Our target is a DUF4365 domain-containing protein from Gammaproteobacteria.

Here is its sequence: MPQYKRKRRTRELMIADLSTNHIEYFALKAGFSIEKLEVDYGYDVRLYTYNNDGEFENGTIYFQLKATDNIDQYRLKSGGFSFPIEKKHLETWLKEIEPVILILFDAQEEKAYWVYLQLYFEQQNIFFDAIQTERFSVHLNEVVDVDAIRKWRNYKNSLFSQLYGHIKRHV

And here is our starting minibinder: MLEELLKALGGTPEEAAEVLKELAKDPDKAKETVNSIDDPEDLRKISFYANAFFPEEAAQKFEDLIIQ

Predicted structure:
Amino acid sequence: MPQYKRKRRTRELMIADLSTNHIEYFALKAGFSIEKLEVDYGYDVRLYTYNNDGEFENGTIYFQLKATDNIDQYRLKSGGFSFPIEKKHLETWLKEIEPVILILFDAQEEKAYWVYLQLYFEQQNIFFDAIQTERFSVHLNEVVDVDAIRKWRNYKNSLFSQLYGHIKRHV
Amino acid sequence: MLEELLKALGGTPEEAAEVLKELAKDPDKAKETVNSIDDPEDLRKISFYANAFFPEEAAQKFEDLIIQ
């Protein structure tokens, strides 16, 4: 007798949704909003920011969310976490002009940790093209909270301030 | 070896990669040396340079030494 299964809401789906909800909670507390992306080009969520008058600010922040029930597999002896990324995804993310934040969500403790991917590589003076591995492990030390959300806004705003007036639309 | 590695981590990426390459030739010494390092920044740099300059298997061996 053949046995088939209906489409299931797996634990993996549940913790992925919880990770999105976790980020949205802090975004809302900061007075911002998120968009869950329907088209999967390697980003799960975008963050939109607003000034003190509630006016939309140009530019967004992209997020890649990774949720786990077993965060200890990534735990460093020094504190923080090491998470492996496939180089093909990393290439896409590092070439993005807007900030890309990698989020590691601990579904058991309901805490998230983050790293700003473009900055992580820039601070070591090594360009992506020098990387020889097919997977690259990045370290995450920072906890997601409202202050993290405000830091991400500042990264994006500083970047766009530098770009204003320096980009040609036609070459 | 520990002093040489820590000095190299403060130098150029190429200097650090060269010391890590020599260290990797003796796995028992590599384990002993990395296990004596507690500074998160030094461990992050070891990971970064290993991931940047070494084949995946060699880079993973260094990462395995710093994951609990």
């Amino acid at each position: 007798m053949p046995q088939y299964k209906r489409k299931r809401r797996t634990r993996e789906l549940m913790i992925a949704d919880l990770s999105t909800n976790h980020i949205e909670y802090f975004a809302l507390k900061a007075g911002f909003s998120i968009e869950k992306l329907e088209v999967d080009y390697g980003y799960d969520v975008r963050l939109y920011t607003y000034n003190n008058d509630g006016e939309f600010e140009n530019g967004t922040i992209y997020f890649q969310l990774k949720a786990t029930d077993n965060i200890d597999q990534y735990r460093l002896k020094s504190g923080g976490f090491s998470f492996p990324i496939e180089k093909k995804h990393l290439e896409t993310w590092l070439k993005e002009i807007e900030p890309v934040i990698l989020i590691l969500f601990d579904a058991q403790e309901e805490k998230a940790y983050w790293v700003y991917l473009q900055l992580y590589f820039e601070q070591q003076n090594i360009f992506f093209d020098a990387i020889q591995t097919e997977r690259f492990s990045v370290h995450l030390n920072e906890v997601v909270d409202v202050d993290a959300i405000r830091k991400w806004r500042n990264y994006k705003n500083s970047l766009f301030s530098q770009l204003y007036g320096h980009i040609k639309r036609h070459v | 070896m520990l002093e040489e590695l820590l000095k190299a981590l403060g130098g150029t990426p190429e200097e650090a990669a060269e010391v890590l390459k020599e260290l990797a030739k003796d796995p028992d010494k590599a384990k002993e040396t990395v296990n004596s390092i507690d500074d998160p920044e030094d461990l992050r740099k070891i990971s970064f340079y290993a991931n940047a300059f070494f084949p995946e298997e060699a880079a993973q061996k260094f990462e395995d030494l710093i994951i609990q």

None of these binders has been made or tested, so every structure and outcome is a prediction.

## Step 1: Positions 35 and 51

We begin with two changes to the binder, Asn35→Gln and Asn51→Trp, and the predicted interaction is greatly strengthened. Asn51 hydrogen-bonds to the target's Thr133 and Ser137. Tryptophan gives up those bonds and spreads its rings across target residues Thr133, Arg135, Phe136 and Ser137. Meanwhile, Gln35 makes a backbone hydrogen bond with the target's Lys77, which Asn35 only grazes. A broad aromatic face plausibly suits this strand, but we can't divide the credit. We keep both changes.

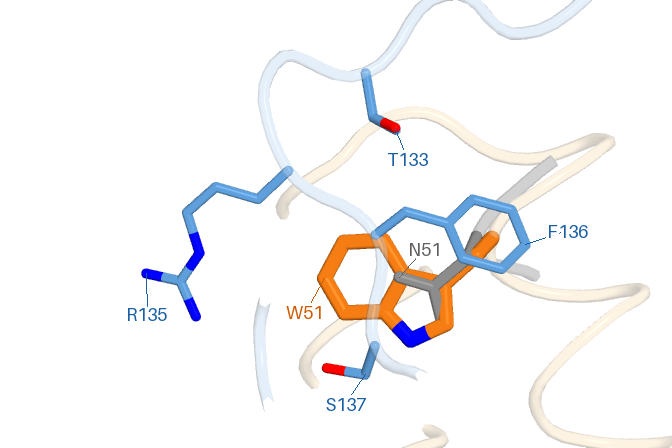
Asn51→Trp, with the old side chain in gray, the new one in orange, and target residues Thr133, Arg135, Phe136 and Ser137 in blue. These views use one predicted model apiece and draw its polar contacts as dashes; the text goes by what most predictions agree on, which may be fewer bonds.

## Step 2: Position 48

For the Phe48→Tyr variant, predicted binding deteriorates sharply. Either ring sits among the same target residues: Tyr120, Phe121, Gln124, Ile126 and Phe136. So the contacts alone don't explain the loss, though this largely greasy pocket may accommodate a hydroxyl poorly. Phenylalanine stays.

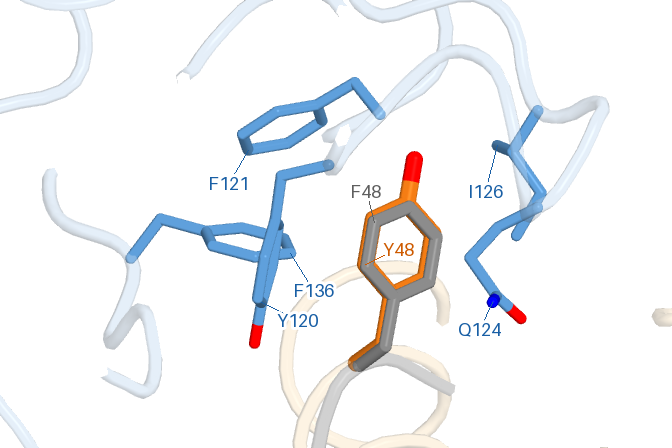
Phe48→Tyr among target residues Tyr120, Phe121, Gln124, Ile126 and Phe136.

## Step 3: Positions 51 and 56

Now take Trp51→Tyr with Glu56→Asn, predicted to bind far more loosely than the running best. Tyrosine covers the same target residues as tryptophan and even adds hydrogen bonds. Asn56 keeps glutamate's bond to the backbone of the target's Glu134. The smaller ring or the missing negative charge could be responsible, and we drop both changes.

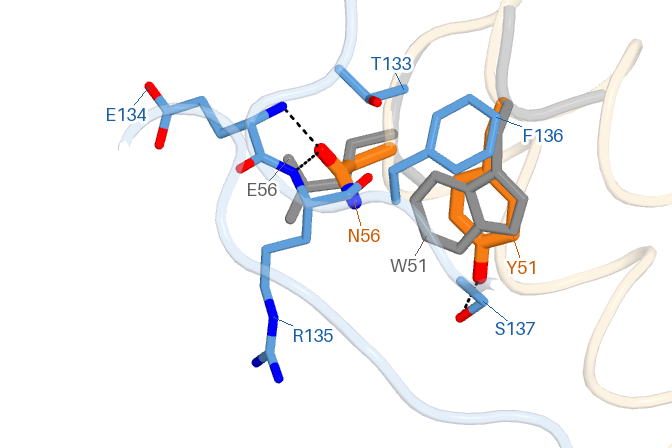
Trp51→Tyr and Glu56→Asn beside the target stretch from Thr133 to Ser137.

## Step 4: Position 43

Modelled binding by the Leu43→Gln variant trails that of the running best. Leucine, on the binder's fourth helix, rests against the target's Lys77, whereas glutamine hydrogen-bonds to neighbouring Ser78. The binder's Val34 and Ile37 also lose their backbone bonds with that lysine. Leucine may hold the lysine's hydrocarbon stem in place, and we keep it.

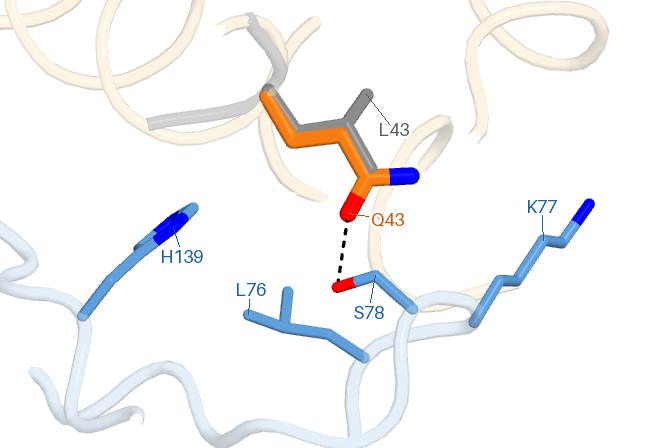
Leu43→Gln with target residues Leu76, Lys77, Ser78 and His139.

## Step 5: Position 63

The Glu63→Thr variant is expected to lose a great deal of affinity. From the binder's fifth helix, glutamate hydrogen-bonds to the target's Ser82 and His139 and leans on Ser137. Threonine is uncharged and probably too short to bridge them, though the variant can't be placed reliably. We stay with glutamate.

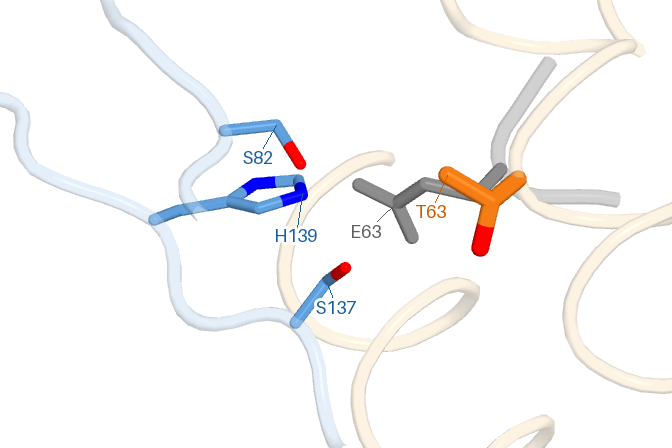
Glu63→Thr, laid onto the earlier design's pose, with target residues Ser82, Ser137 and His139.

## Step 6: Positions 44 and 51

With Arg44→Glu and Trp51→Asn, the computed interaction is greatly weakened. Position 44 still touches the target's Tyr120 and His139, but with its charge reversed. Asn51 recovers its original hydrogen bonds and loses tryptophan's contact with the target's Arg135. That fits a preference for a large ring, although the charge reversal could also be costly. Neither change goes forward.

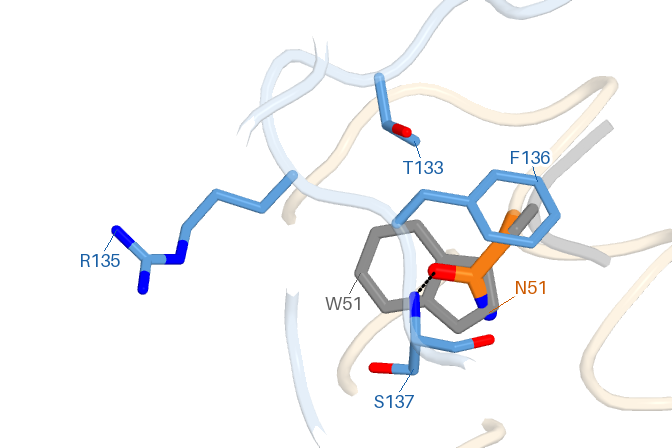
Trp51→Asn against target residues Thr133, Arg135, Phe136 and Ser137.

## Step 7: Position 44

For Arg44→Ala alone, predicted binding falls off steeply. Arginine lies against the rings of the target's Tyr120 and His139, which a methyl group is unlikely to reach. That's an inference, since the variant's position on the target is uncertain. Arginine stays.

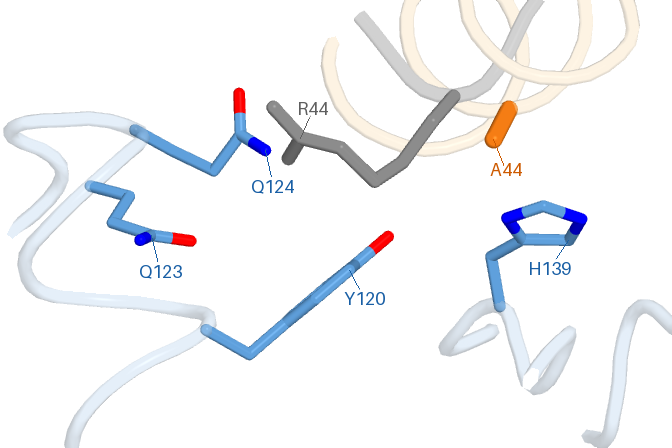
Arg44→Ala with target residues Tyr120, Gln123, Gln124 and His139.

## Step 8: Position 63

Consider Glu63→Ala, computed to bind much more loosely than the running best. We have no dependable structure, but alanine's side chain cannot reproduce glutamate's hydrogen bonds to the target's Ser82 and His139. Together with threonine's result, this suggests that the bridge is an anchor. We retain glutamate.

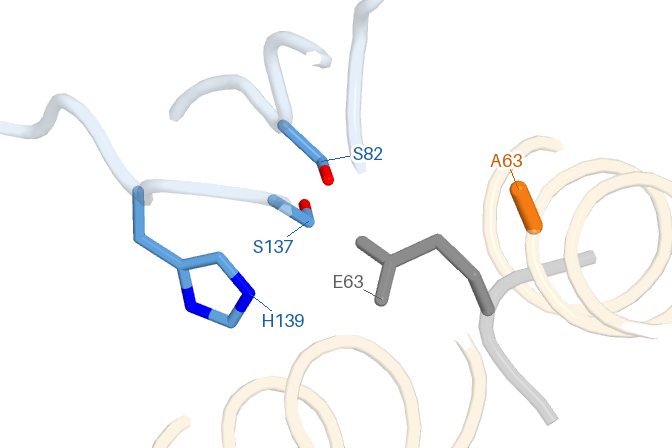
Glu63→Ala with target residues Ser82, Ser137 and His139.

## Step 9: Position 54

Predicted binding by the Phe54→Tyr variant surpasses that of the running best. This binder loop residue only brushes the target's Thr133, with or without the hydroxyl. Elsewhere, the binder's Tyr49 picks up contact with the target's Ile126, so the effect may be indirect, but the local contacts don't explain it. We carry Tyr54 forward.

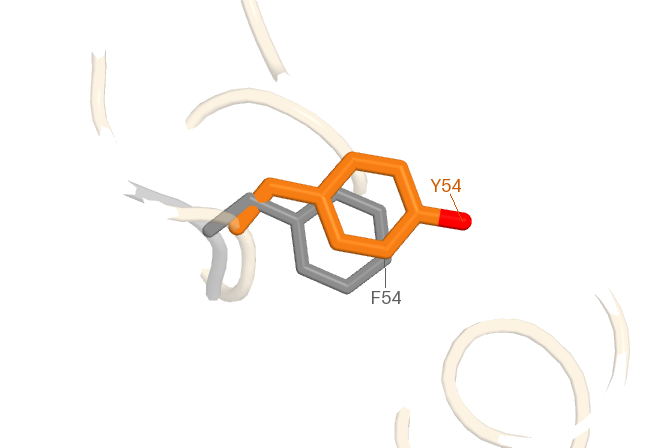
Phe54→Tyr, with no target residue near enough to draw.

## Step 10: Positions 47 and 48

The variant with Ser47→His and Phe48→Leu is expected to lose much of its affinity. Little Ser47 hydrogen-bonds to the target's His139, while Phe48 occupies the aromatic pocket. Histidine might crowd the first site, or leucine might fit the second poorly. With paired changes and no trustworthy placement, we can't tell. Both are set aside.

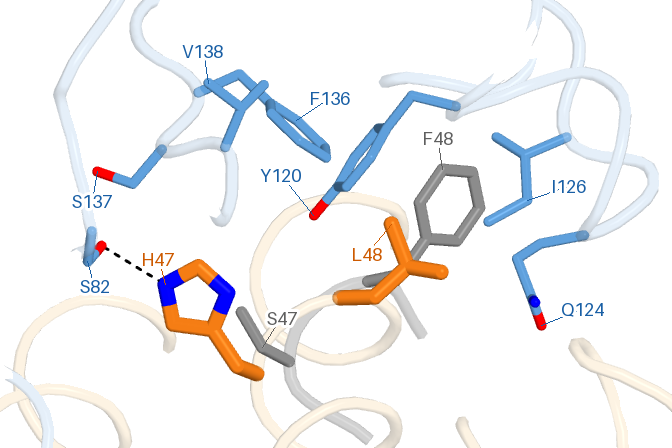
Ser47→His and Phe48→Leu, with target residues including Ser82, Tyr120, Ile126 and Phe136.

## Step 11: Positions 35 and 60

With Gln35→Ile and Gln60→Leu, the modelled interaction is weakened. Ile35 makes a backbone hydrogen bond with the target's Lys77, which Gln35 only skims in the running best. Leu60, however, loses glutamine's hydrogen bond to the target's Arg135 and finds no lasting partner. That seems the likelier cause, though it isn't isolated. Both glutamines remain.

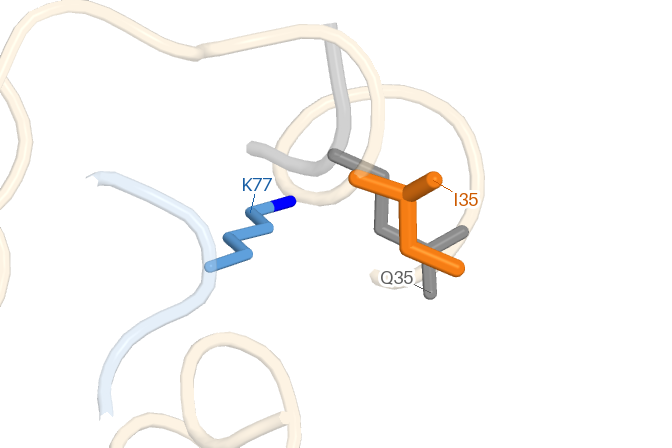
Gln35→Ile beside the target's Lys77.

## Step 12: Position 48

For Phe48→Ala, predicted binding deteriorates. Of the target's pocket residues, alanine reaches only Phe136, and the binder's Pro13 and Phe53 also let go of the target's Ile126. Notice that the loss is smaller than with tyrosine: perhaps underfilling this pocket costs less than burying a hydroxyl in it. We keep phenylalanine.

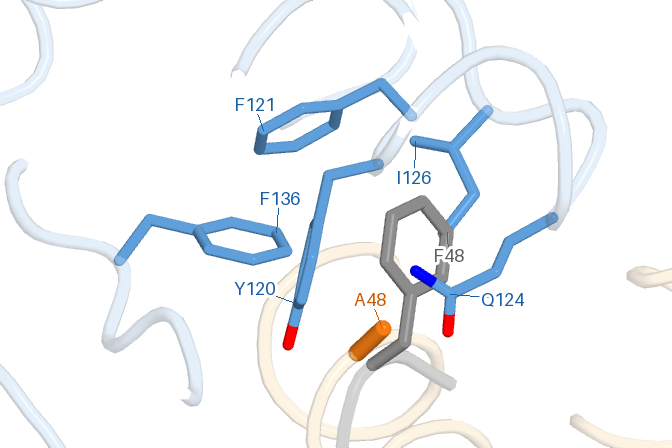
Phe48→Ala among target residues Tyr120, Phe121, Gln124, Ile126 and Phe136.

## Step 13: Positions 67 and 68

At the binder's tail come Ile67→Leu and Gln68→Leu, about level with the running best in predicted binding. Position 67 swaps its contact with the target's Ser82 for several glancing ones. Leu68 keeps the backbone-to-backbone bond with the target's Arg75 and adds packing against it. That bond needs no particular side chain, which may explain the tolerance. Neither change is adopted.

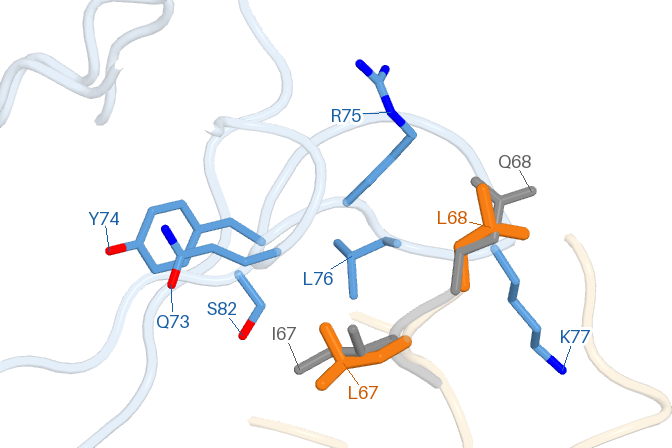
Ile67→Leu and Gln68→Leu with target residues Gln73 through Lys77, and Ser82.

## Step 14: Position 65

Computed binding by the Leu65→Ile variant resembles that of the running best. Neither side chain makes sustained contact with the target from this spot on the fifth helix, so the interface presumably sees little difference. Leucine stays.

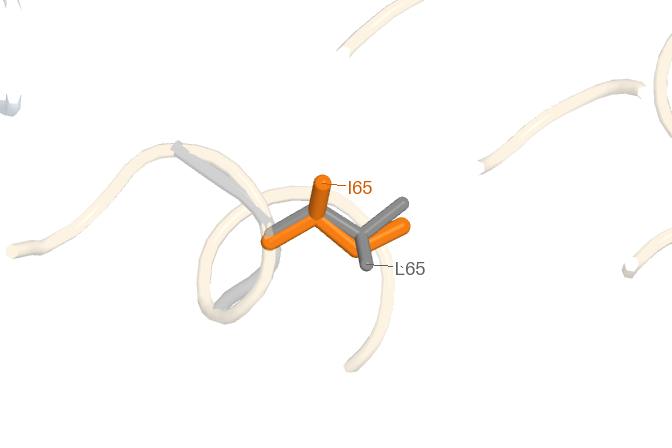
Leu65→Ile, with no target residue close enough to show.

## Step 15: Positions 40 and 52

The variant with Pro40→Ala and Ala52→Val is expected to gain affinity. Ala52 scarcely reaches the target's Ile126 and Phe136, while valine settles against both, although the binder's Tyr49 and Phe53 lose touch with that isoleucine. Ala40 retains only a trace of proline's contact with the target's Ser78. Better filling of the hydrophobic patch is a plausible reason, but neither change is tried alone. We keep both.

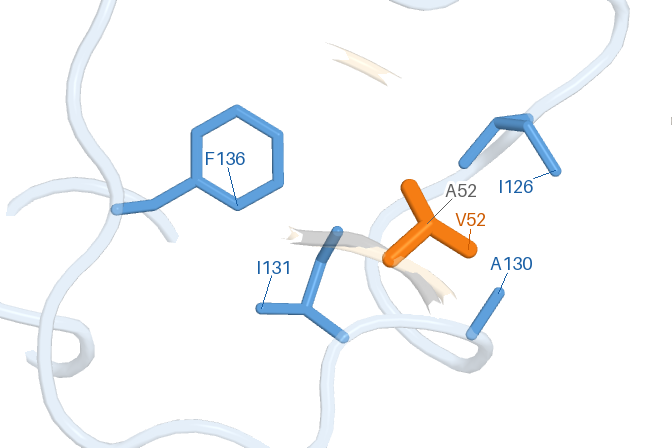
Ala52→Val with target residues Ile126, Ala130, Ile131 and Phe136.

## Step 16: Positions 44 and 63

With Arg44→Gln and Glu63→Gln, the predicted interaction is severely weakened. In the running best, both residues meet the target's His139, and the arginine also hydrogen-bonds to the target's Gln124. Glutamine can still form hydrogen bonds, so charge or precise geometry may matter at either site, but the variant's contacts are too uncertain to say. We discard the pair.

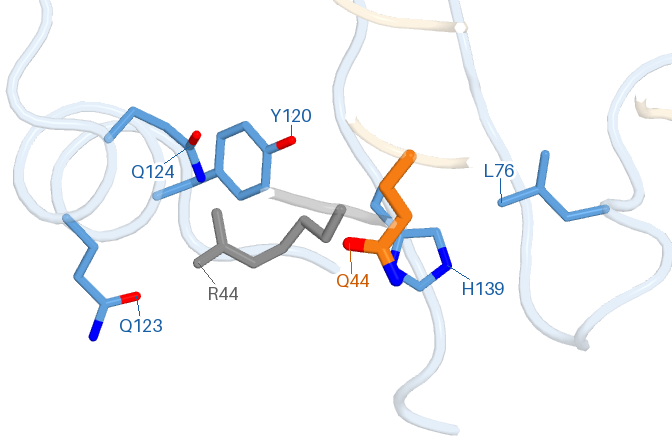
Arg44→Gln with target residues Leu76, Tyr120, Gln123, Gln124 and His139.

## Step 17: Positions 43 and 51

For Leu43→Thr with Trp51→Thr, modelled binding drops sharply. No convincing arrangement on the target emerges. Threonine is probably too small to replace leucine against the target's Lys77 or tryptophan across its strand, and it also tends to destabilize helices. The running best stands.

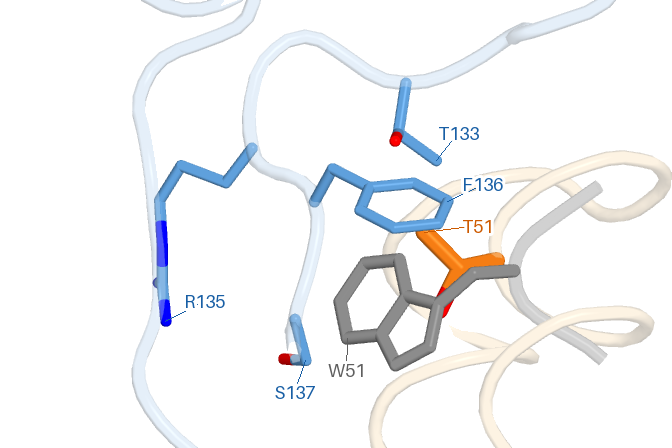
Trp51→Thr against target residues Thr133, Arg135, Phe136 and Ser137.

## What this target wants

Our overall best design carries Asn35→Gln, Pro40→Ala, Asn51→Trp, Ala52→Val and Phe54→Tyr. It is predicted to bind far better than the starting design, with a confidently modelled interface.

Here is its sequence: MLEELLKALGGTPEEAAEVLKELAKDPDKAKETVQSIDDAEDLRKISFYAWVFYPEEAAQKFEDLIIQ

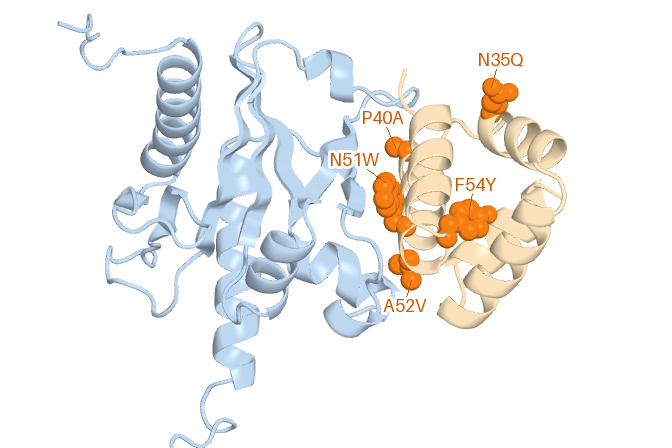
The whole final complex, with the target in pale blue, the binder in pale orange, and side chains that differ from the start as orange spheres.

So what do the predictions favor? On the binder's fourth helix, they favor phenylalanine at 48 in the target's aromatic pocket and leucine at 43 against the target's Lys77. They also point to a broad tryptophan at 51 and a compact, nonpolar valine at 52, though that evidence comes from paired changes.

Around the target's His139, they favor long, charged binder side chains, arginine at 44 and glutamate at 63, probably with a small serine at 47. A hydrogen-bonding glutamine at 60 may help, and tyrosine at 54 is preferred for unclear reasons. Binder positions 65, 67 and 68 tolerate the swaps we've seen.

What the predictions discourage is adding a hydroxyl or removing the ring at 48, making 43 polar, and shortening 44 or 63. And don't judge a change by its new hydrogen bonds alone, because several variants here gain them and still lose predicted affinity.